The starting design is an antibody Fv modeled against the helices of a chemotaxis protein from an unclassified Campylobacter. All structures and effects on binding here are computed, and none has been tested experimentally.

Target: MDNNLLQQNDEHIVRALEKINSAIKNFIDMSKDEPKFKEYYIELTSIGQEIFKLHEKFHSEFKELGDCKEKFYGKCDKTTLA

Starting design: VH: QVQLVQSGAEVKKPGASVKVSCKASGYNFTSYDISWVRQAPGQGLEWMGVIKKGGSTDYAQKLQGRVTMTTDTSTSTAYMELRSLRSDDTAVYYCARIRPLRMDVWGQGTTVTVSS VL: DIQMTQSPSSLSASVGDRVTITCRASEDIAFFVSWYQQKPGKAPKLLIYALNFLQTGVPSRFSGSGSGTDFTLTISSLQPEDFATYYCQQDLSGYTFGQGTKLEIK

Modelled complex:
């Protein structure tokens, strides 16, 4: 069912975090030669941490539905989610 | 539930190779990287390497040339092969799923003993 | 590879104590640090990731802090189940671990 949409959105957030982390890593490397780039990875770090907070909030709220989330893994009451 | 289930204990002689399997279930295997970590008896955790989604690898410098990490997406299984085994390769070998910036799910560990 | 140096190697403490464990990276790793707990015979358990984010199900007495090259795991009031070995890990380049800190009951 739309267990796929919940999983797809988790994967989308994960991929977005990966892209932001890659940019942070690149700016750290660039800042070794050009110190002004430190400002960019400091700001991207703050953005990345806010996205991690959102991702944790998503999982916290989804855990309150979590007995139903486990229907993919065999523990959820299927009549609650169908 | 998300699970990583590893192959059973192995006993090997020096000079041999070992290949440990790590079967994933409960998530989209192709969306996450798998890392391998080992721990010698009484010692700390030693990162061995990662196989990324898409198949590229990054190995710890110490193990470069002796380790190969692969996946089989049709069976949702990751593999770690360590060659030219020595007695100091005796360890518990773990696989772990990478979520951004964390190893959130670990296999149960596979004991590999290398003895003459 | 980025090296992670933990201190102390071992620590004795009593239930109720505030405990700090530190980790120093060989170069600036921004927020790319995580902390793991391991009990004998068990796989490691994630506690803290991305510097200061608490993994789901981990008690709030655990916290992470730091910046640049210097990072700290704090247990605000030690419980009997917290006696274990603790590892920091960097995720900027590879996933290298510190050597571990064994926390023992005094």
């Amino acid at each position: 069912m739309d267990n796929n949409l919940l999983q797809q959105n988790d994967e989308h957030i994960v991929r977005a975090l990966e892209k932001i982390n890659s940019a942070i890593k690149n700016f750290i490397d660039m800042s070794k030669d050009e110190p002004k780039f430190k400002e960019y990875y400091i700001e991207l770090t703050s953005i990345g941490q806010e996205i991690f907070k959102l991702h944790e909030k998503f999982h916290s709220e989804f855990k309150e539905l979590g007995d139903c989330k486990e229907k993919f893994y065999g523990k959820c009451d299927k009549t609650t989610l169908a | 539930q998300v699970q990583l289930v590893q192959s059973g204990a192995e006993v090997k002689k020096p000079g041999a190779s070992v290949k440990v399997s790590c079967k994933a279930s409960g998530y989209n295997f192709t969306s996450y990287d798998i890392s391998w970590v080992r721990q010698a008896p009484g010692q700390g955790l030693e990162w061995m390497g990662v196989i990324k989604k898409g198949g590229s690898t990054d190995y710890a410098q110490k193990l470069q040339g002796r380790v190969t990490m692969t996946t089989d997406t049709s069976t949702s299984t990751a593999y770690m092969e360590l060659r030219s085994l020595r007695s100091d390769d005796t360890a518990v070998y773990y696989c772990a799923r990478i979520r951004p910036l964390r190893m959130d799910v670990w296999g149960q560990g596979t004991t590999v003993t290398v003895s003459s | 590879d980025i090296q992670m140096t933990q201190s102390p190697s071992s620590l004795s403490a009593s239930v109720g104590d505030r405990v700090t464990i530190t980790c120093r990276a060989s170069e600036d790793i921004a927020f790319f640090v995580s902390w793991y707990q391991q009990k004998p015979g068990k796989a490691p358990k994630l506690l803290i990731y991305a510097l200061n984010f608490l993994q789901t199900g981990v008690p709030s007495r655990f916290s992470g802090s730091g910046s640049g090259t210097d990072f700290t795991l704090t247990i605000s009031s030690l419980q009997p189940e917290d006696f274990a070995t603790y590892y920091c890990q960097q995720d900027l380049s590879g996933y290298t671990f510190g050597q571990g800190t064994k926390l023992e009951i005094k």

Numbering is sequential along each chain. Binder residues are marked VH or VL, and unmarked residues are the target's.

CDR-H3 lies along V14, L17, N21 and F52, with VH R99 and VH R102 forming salt bridges to D10 and E56. VL F31, VL Y49, VL A50 and VL F53 surround F52, while VL F32 and VL L92 cover the stretch from N21 to I28.

## Round 1

Is predicted binding lower or higher after VL F32->L, L51->A and L92->F?

Result: Lower. The old side chains at VL 32 and VL 92 flank K25, while VL L51 only grazes Q49. The variant cannot be placed reliably, so contacts offer no explanation. The start remains the working design.

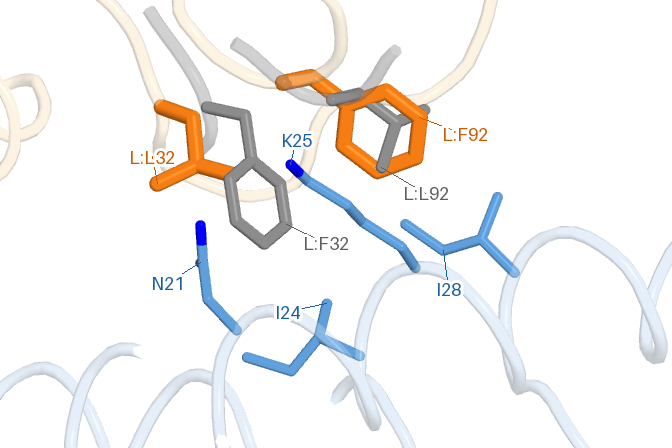
VL L92->F and F32->L near N21, I24, K25 and I28, with old side chains gray, new ones orange and target residues blue. These views use one predicted model apiece and draw its polar contacts as dashes; only those that persist from model to model count as bonds in the text.

## Round 2

Do VH R99->Y, VH L101->F and VL F31->W improve predicted binding?

Result: Yes, and all three enter the working design. VL W31 keeps the old ring's contacts, reaches G48 and hydrogen-bonds to N21. VH F101 adds L17 to its neighbors N21 and F52. VH Y99 trades arginine's salt bridge and hydrogen bonds for contact with V14. Larger rings plausibly cover this partly nonpolar surface better.

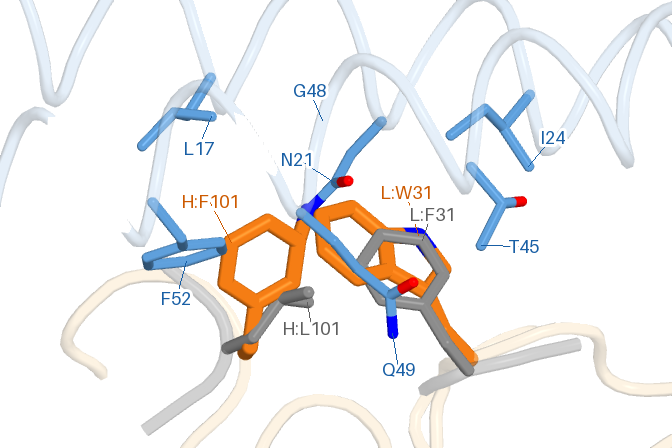
VL F31->W and VH L101->F near L17, N21, I24 and F52.

## Round 3

Where does the model sort VL A30->P with S93->D: stronger binder, weaker binder or no change?

Result: No change, so neither is kept. As the pose shifts, VL 30 moves from Y41 to I28 and T45, and VL 93 gains a salt bridge to K25. Lost contacts from VL F32 to K25 and VL F53 to Q49 may offset this.

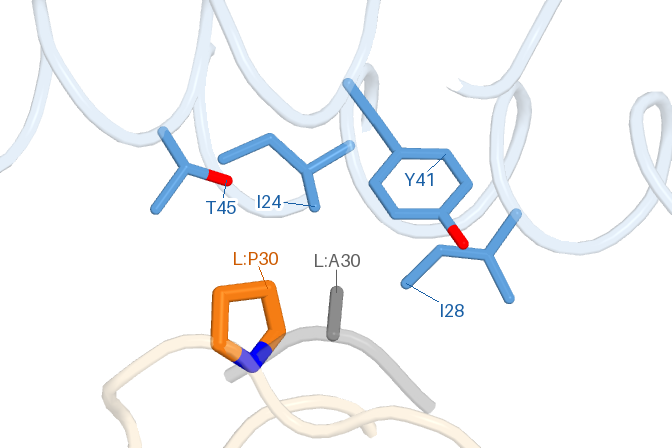
VL A30->P near I24, I28, Y41 and T45.

## Round 4

If VL D28->V and D91->Y were the only differences from the working design, would predicted binding remain the same?

Result: No, it would decrease, and both are dropped. VL D28 hydrogen-bonds to Y41, which valine's side chain cannot do. VL 91 also loses its backbone hydrogen bond to K25. Either loss could matter.

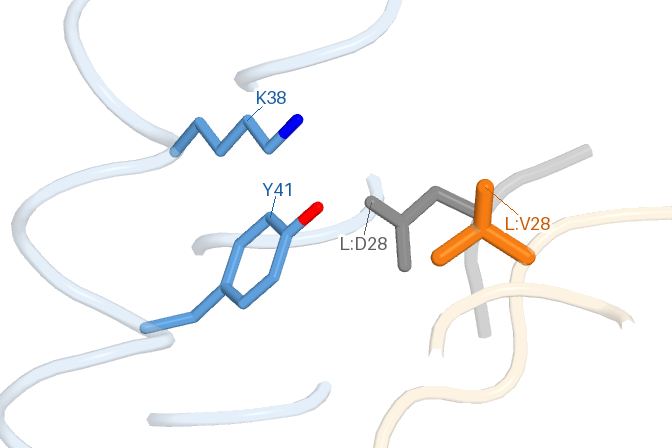
VL D28->V near K38 and Y41.

## Round 5

What are VL W31->E, F32->R and F53->Y expected to do to the interaction?

Result: They loosen it greatly and are discarded. No dependable pose emerges. The first two put charges where rings covered I24 and its neighbors, a plausible cost, though the changes cannot be judged separately.

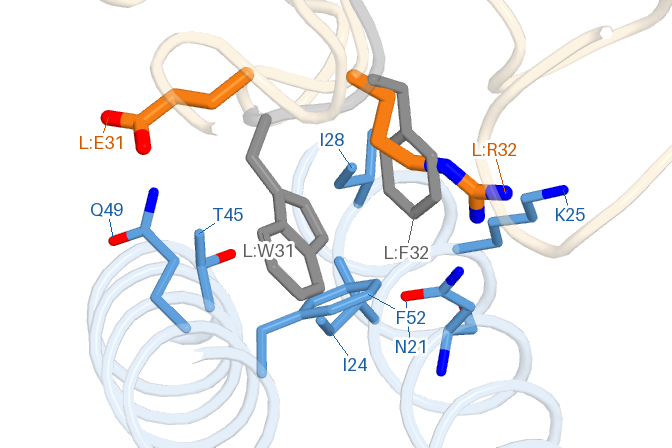
VL W31->E and F32->R laid onto the earlier pose, near N21, I24, K25 and F52.

## Round 6

Are VL A30->L and F53->W predicted to harm or help the complex?

Result: Harm, so the working design stands. Both add bulk, one beside Y41 and the other against Q49, F52 and K53. Crowding is possible, but the placement is too uncertain to show it.

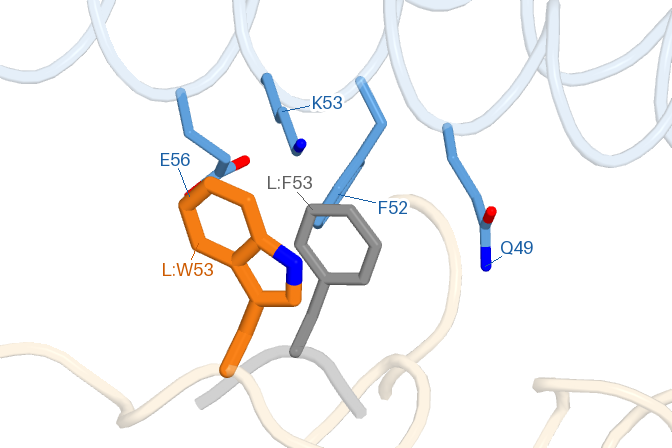
VL F53->W near Q49, F52, K53 and E56.

## Round 7

Is computed binding lower or higher after VL F32->P and F53->Y?

Result: Higher, and both are carried forward. Proline gives up the ring's broad contact and only brushes N21. VL Y53 stays on F52 but exchanges Q49 and K53 for E56. The pose shifts, and VH S31 gains hydrogen bonds to Q7 and E11, so the benefit may come from reseating the whole Fv.

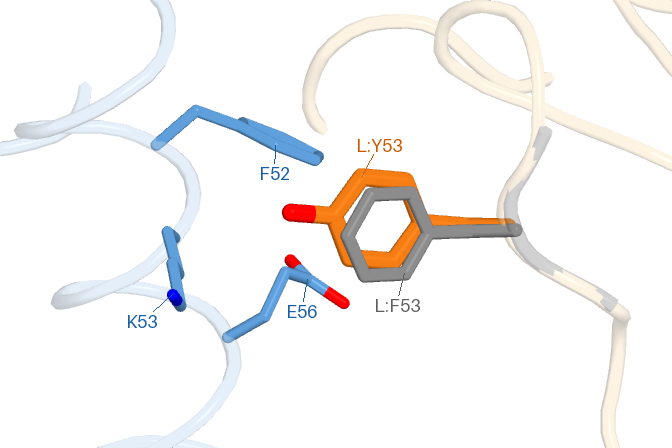
VL F53->Y near F52, K53 and E56, with the old binder laid onto the new pose.

## Round 8

Do VH R102->F and VL A50->S improve modeled binding?

Result: No, they make it much worse and are rejected. The first removes the charge that pairs with E56, and the second puts a hydroxyl against nonpolar F52. Either may be costly, but there is no trustworthy pose to inspect.

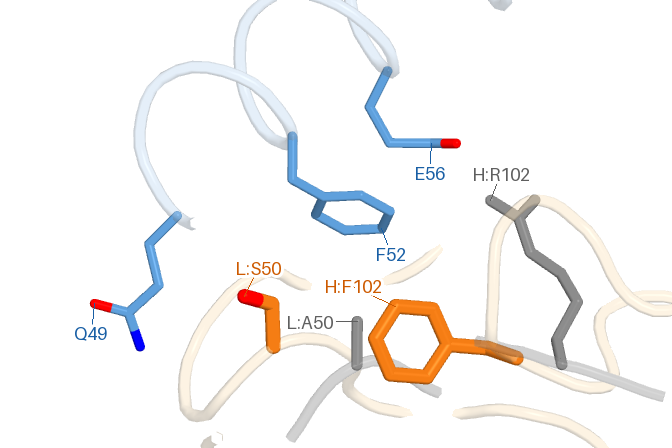
VH R102->F and VL A50->S near Q49, F52 and E56.

## Round 9

Do VH Y99->K, VL A30->V and VL L51->A predict a stronger binder, a weaker binder or no change?

Result: A weaker binder, and none is kept. In the working pose, VH Y99 hydrogen-bonds to D10 and H55 and rests against V14, H55 and H59. Lysine holds none of these, probably a substantial loss. VL 30 also leaves T45, and VL 51 loses its faint contact with Q49.

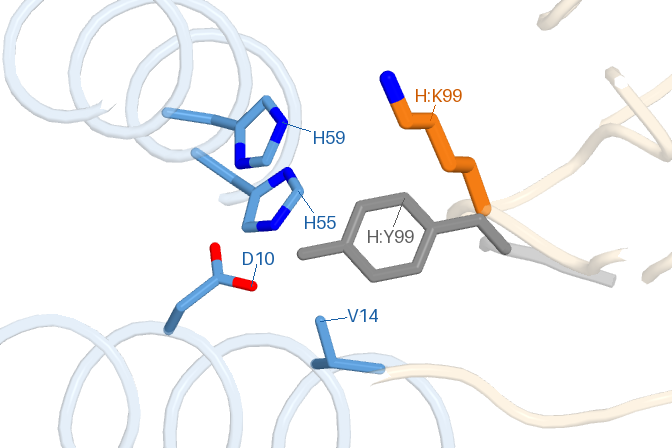
VH Y99->K near D10, V14, H55 and H59.

## Round 10

With only VH N28->Y, VL Y49->L and VL Y53->N changed, would expected binding stay the same?

Result: No, it would fall sharply, so all are dropped. VL L49 still meets F52 and E56 but lacks the hydrogen bond to E56, and VL N53 leaves both for K53. The pose shifts, VH 28 moves from the edge of Q7 to C76, and VH S31 loses its hydrogen bonds. Removing the rings beside F52 may unseat the binder.

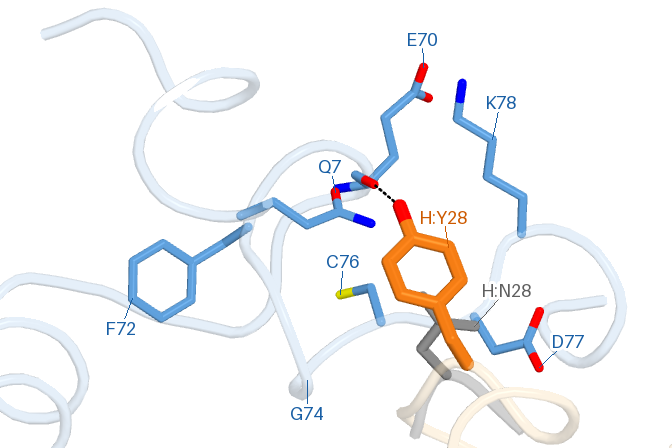
VH N28->Y near Q7, F72 and C76.

## Round 11

What do VH M103->F, VL D91->N and VL S93->D do to the modeled interaction?

Result: They tighten it, and all join the working design. The contacts do not explain why: before and after, VH 103 makes no lasting contact, VL 91 skims N21 and VL 93 lies against K25. Aspartate may complement that lysine's charge, though no salt bridge appears here.

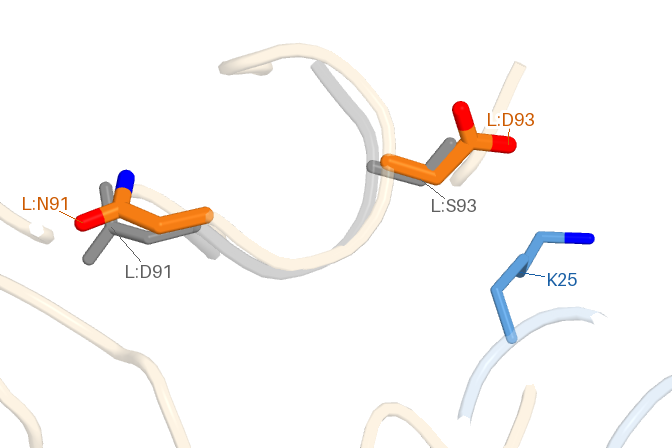
VL S93->D and D91->N near K25.

## Round 12

Are VL Y49->M and Y53->L harmful or helpful in the model?

Result: Harmful, so both tyrosines stay. The replacements still touch F52 and E56, but VL 49 loses its hydrogen bond to E56 and VH S31 its bond to Q7. Nonpolar contact alone seems insufficient here.

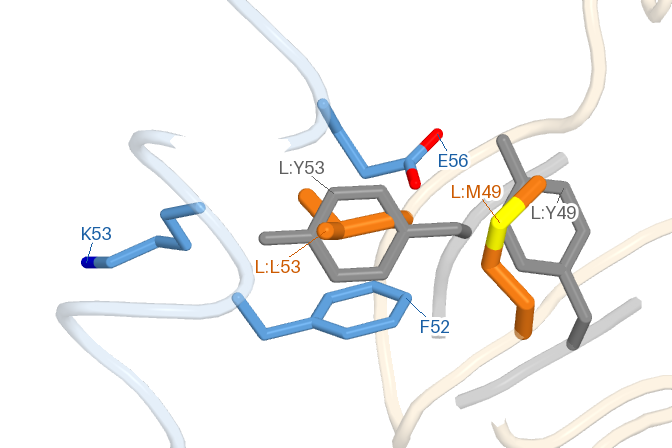
VL Y53->L and Y49->M near F52, K53 and E56.

## Round 13

Is predicted binding lower or higher after VH D33->H, VL A30->P and VL N91->S?

Result: Neither; it is essentially the same, and none is adopted. Histidine replaces a like-charge approach to E18 with a hydrogen bond, proline adds I24 and I28, and the VL S91 backbone bonds to N21. However, VH K53 loses its salt bridge to E18, perhaps canceling the gains.

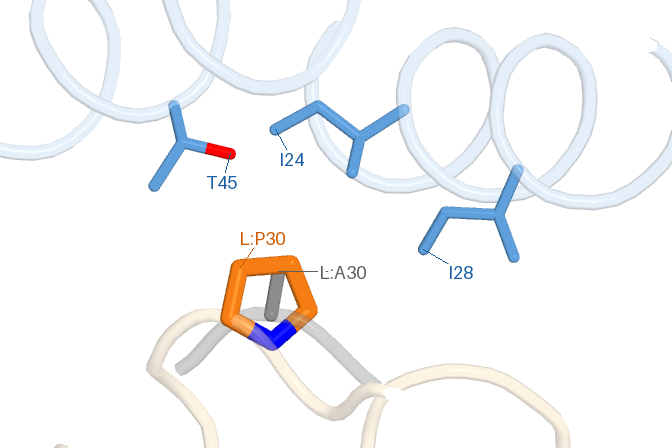
VL A30->P near I24, I28 and T45.

## Round 14

Do VH S31->D, VH Y99->F and VL E27->I improve computed binding?

Result: No, they make it far worse and are set aside. VH 31 exchanges its hydrogen bonds for a negative charge beside E11. Without its hydroxyl, VH 99 only leans on H55. VL 27 trades the K32 salt bridge for contact with I28. The pose shifts, plausibly because polar anchors go at both ends.

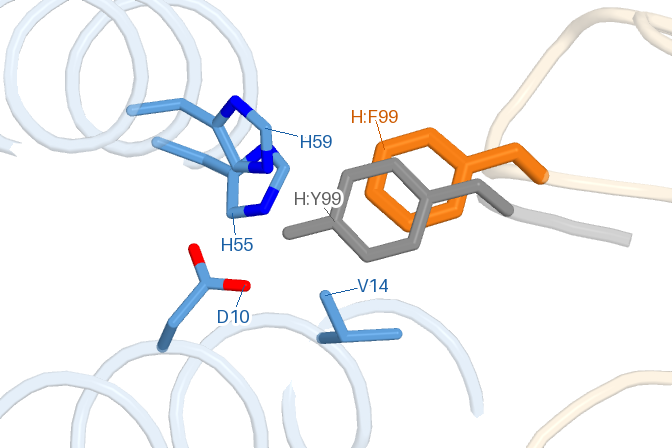
VH Y99->F near D10, V14, H55 and H59.

## Round 15

How does the model sort VH S31->Y, VL D28->Y and VL Y49->R: stronger, weaker or unchanged?

Result: Weaker, and the working design stands. The new tyrosines touch Q7 and Y41 without the old hydrogen bonds. VL R49 forms a salt bridge to E56 but leaves F52, and VH K53 loses its bridge to E18. The new contacts apparently fail to repay these losses.

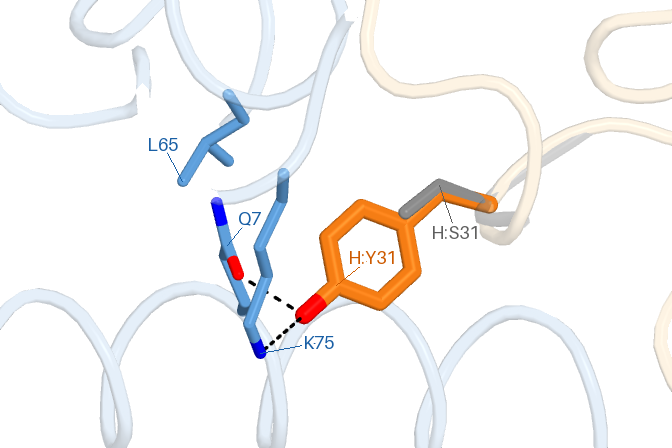
VH S31->Y near Q7, L65 and K75, with the old binder laid onto the new pose.

## What the target wants

The best design comes from round 11 and carries VH R99->Y, L101->F and M103->F, with VL F31->W, F32->P, F53->Y, D91->N and S93->D. It is predicted to bind far better than the start, with moderate confidence in its interface.

Final design: VH: QVQLVQSGAEVKKPGASVKVSCKASGYNFTSYDISWVRQAPGQGLEWMGVIKKGGSTDYAQKLQGRVTMTTDTSTSTAYMELRSLRSDDTAVYYCARIYPFRFDVWGQGTTVTVSS VL: DIQMTQSPSSLSASVGDRVTITCRASEDIAWPVSWYQQKPGKAPKLLIYALNYLQTGVPSRFSGSGSGTDFTLTISSLQPEDFATYYCQQNLDGYTFGQGTKLEIK

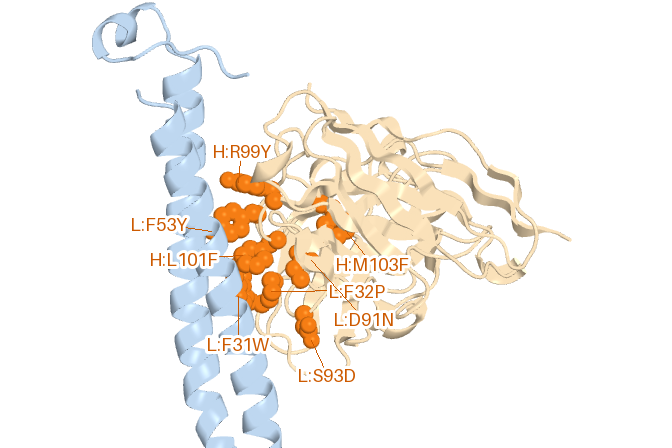
The final complex, with the target pale blue, the binder pale orange and side chains that differ from the start as orange spheres.

Because the changes came in groups, single-position preferences are inferences. The predictions favor aromatic rings around F52, from VH F101, VL W31, VL Y49 and VL Y53, with small VL A50 beside them. Tyrosine suits VH 99 and VL 49, where the ring covers surface and the hydroxyl can reach polar partners.

They also favor keeping the polar rim: VH S31 with Q7 and E11, VH K53 with E18, VH R102 with E56, VL E27 with K32, and VL D28 with Y41. They disfavor combinations that strip the rings from F52, put a charge at VL 31, place an acid beside E11, or trade the rim's hydrogen bonds and salt bridges for bulk.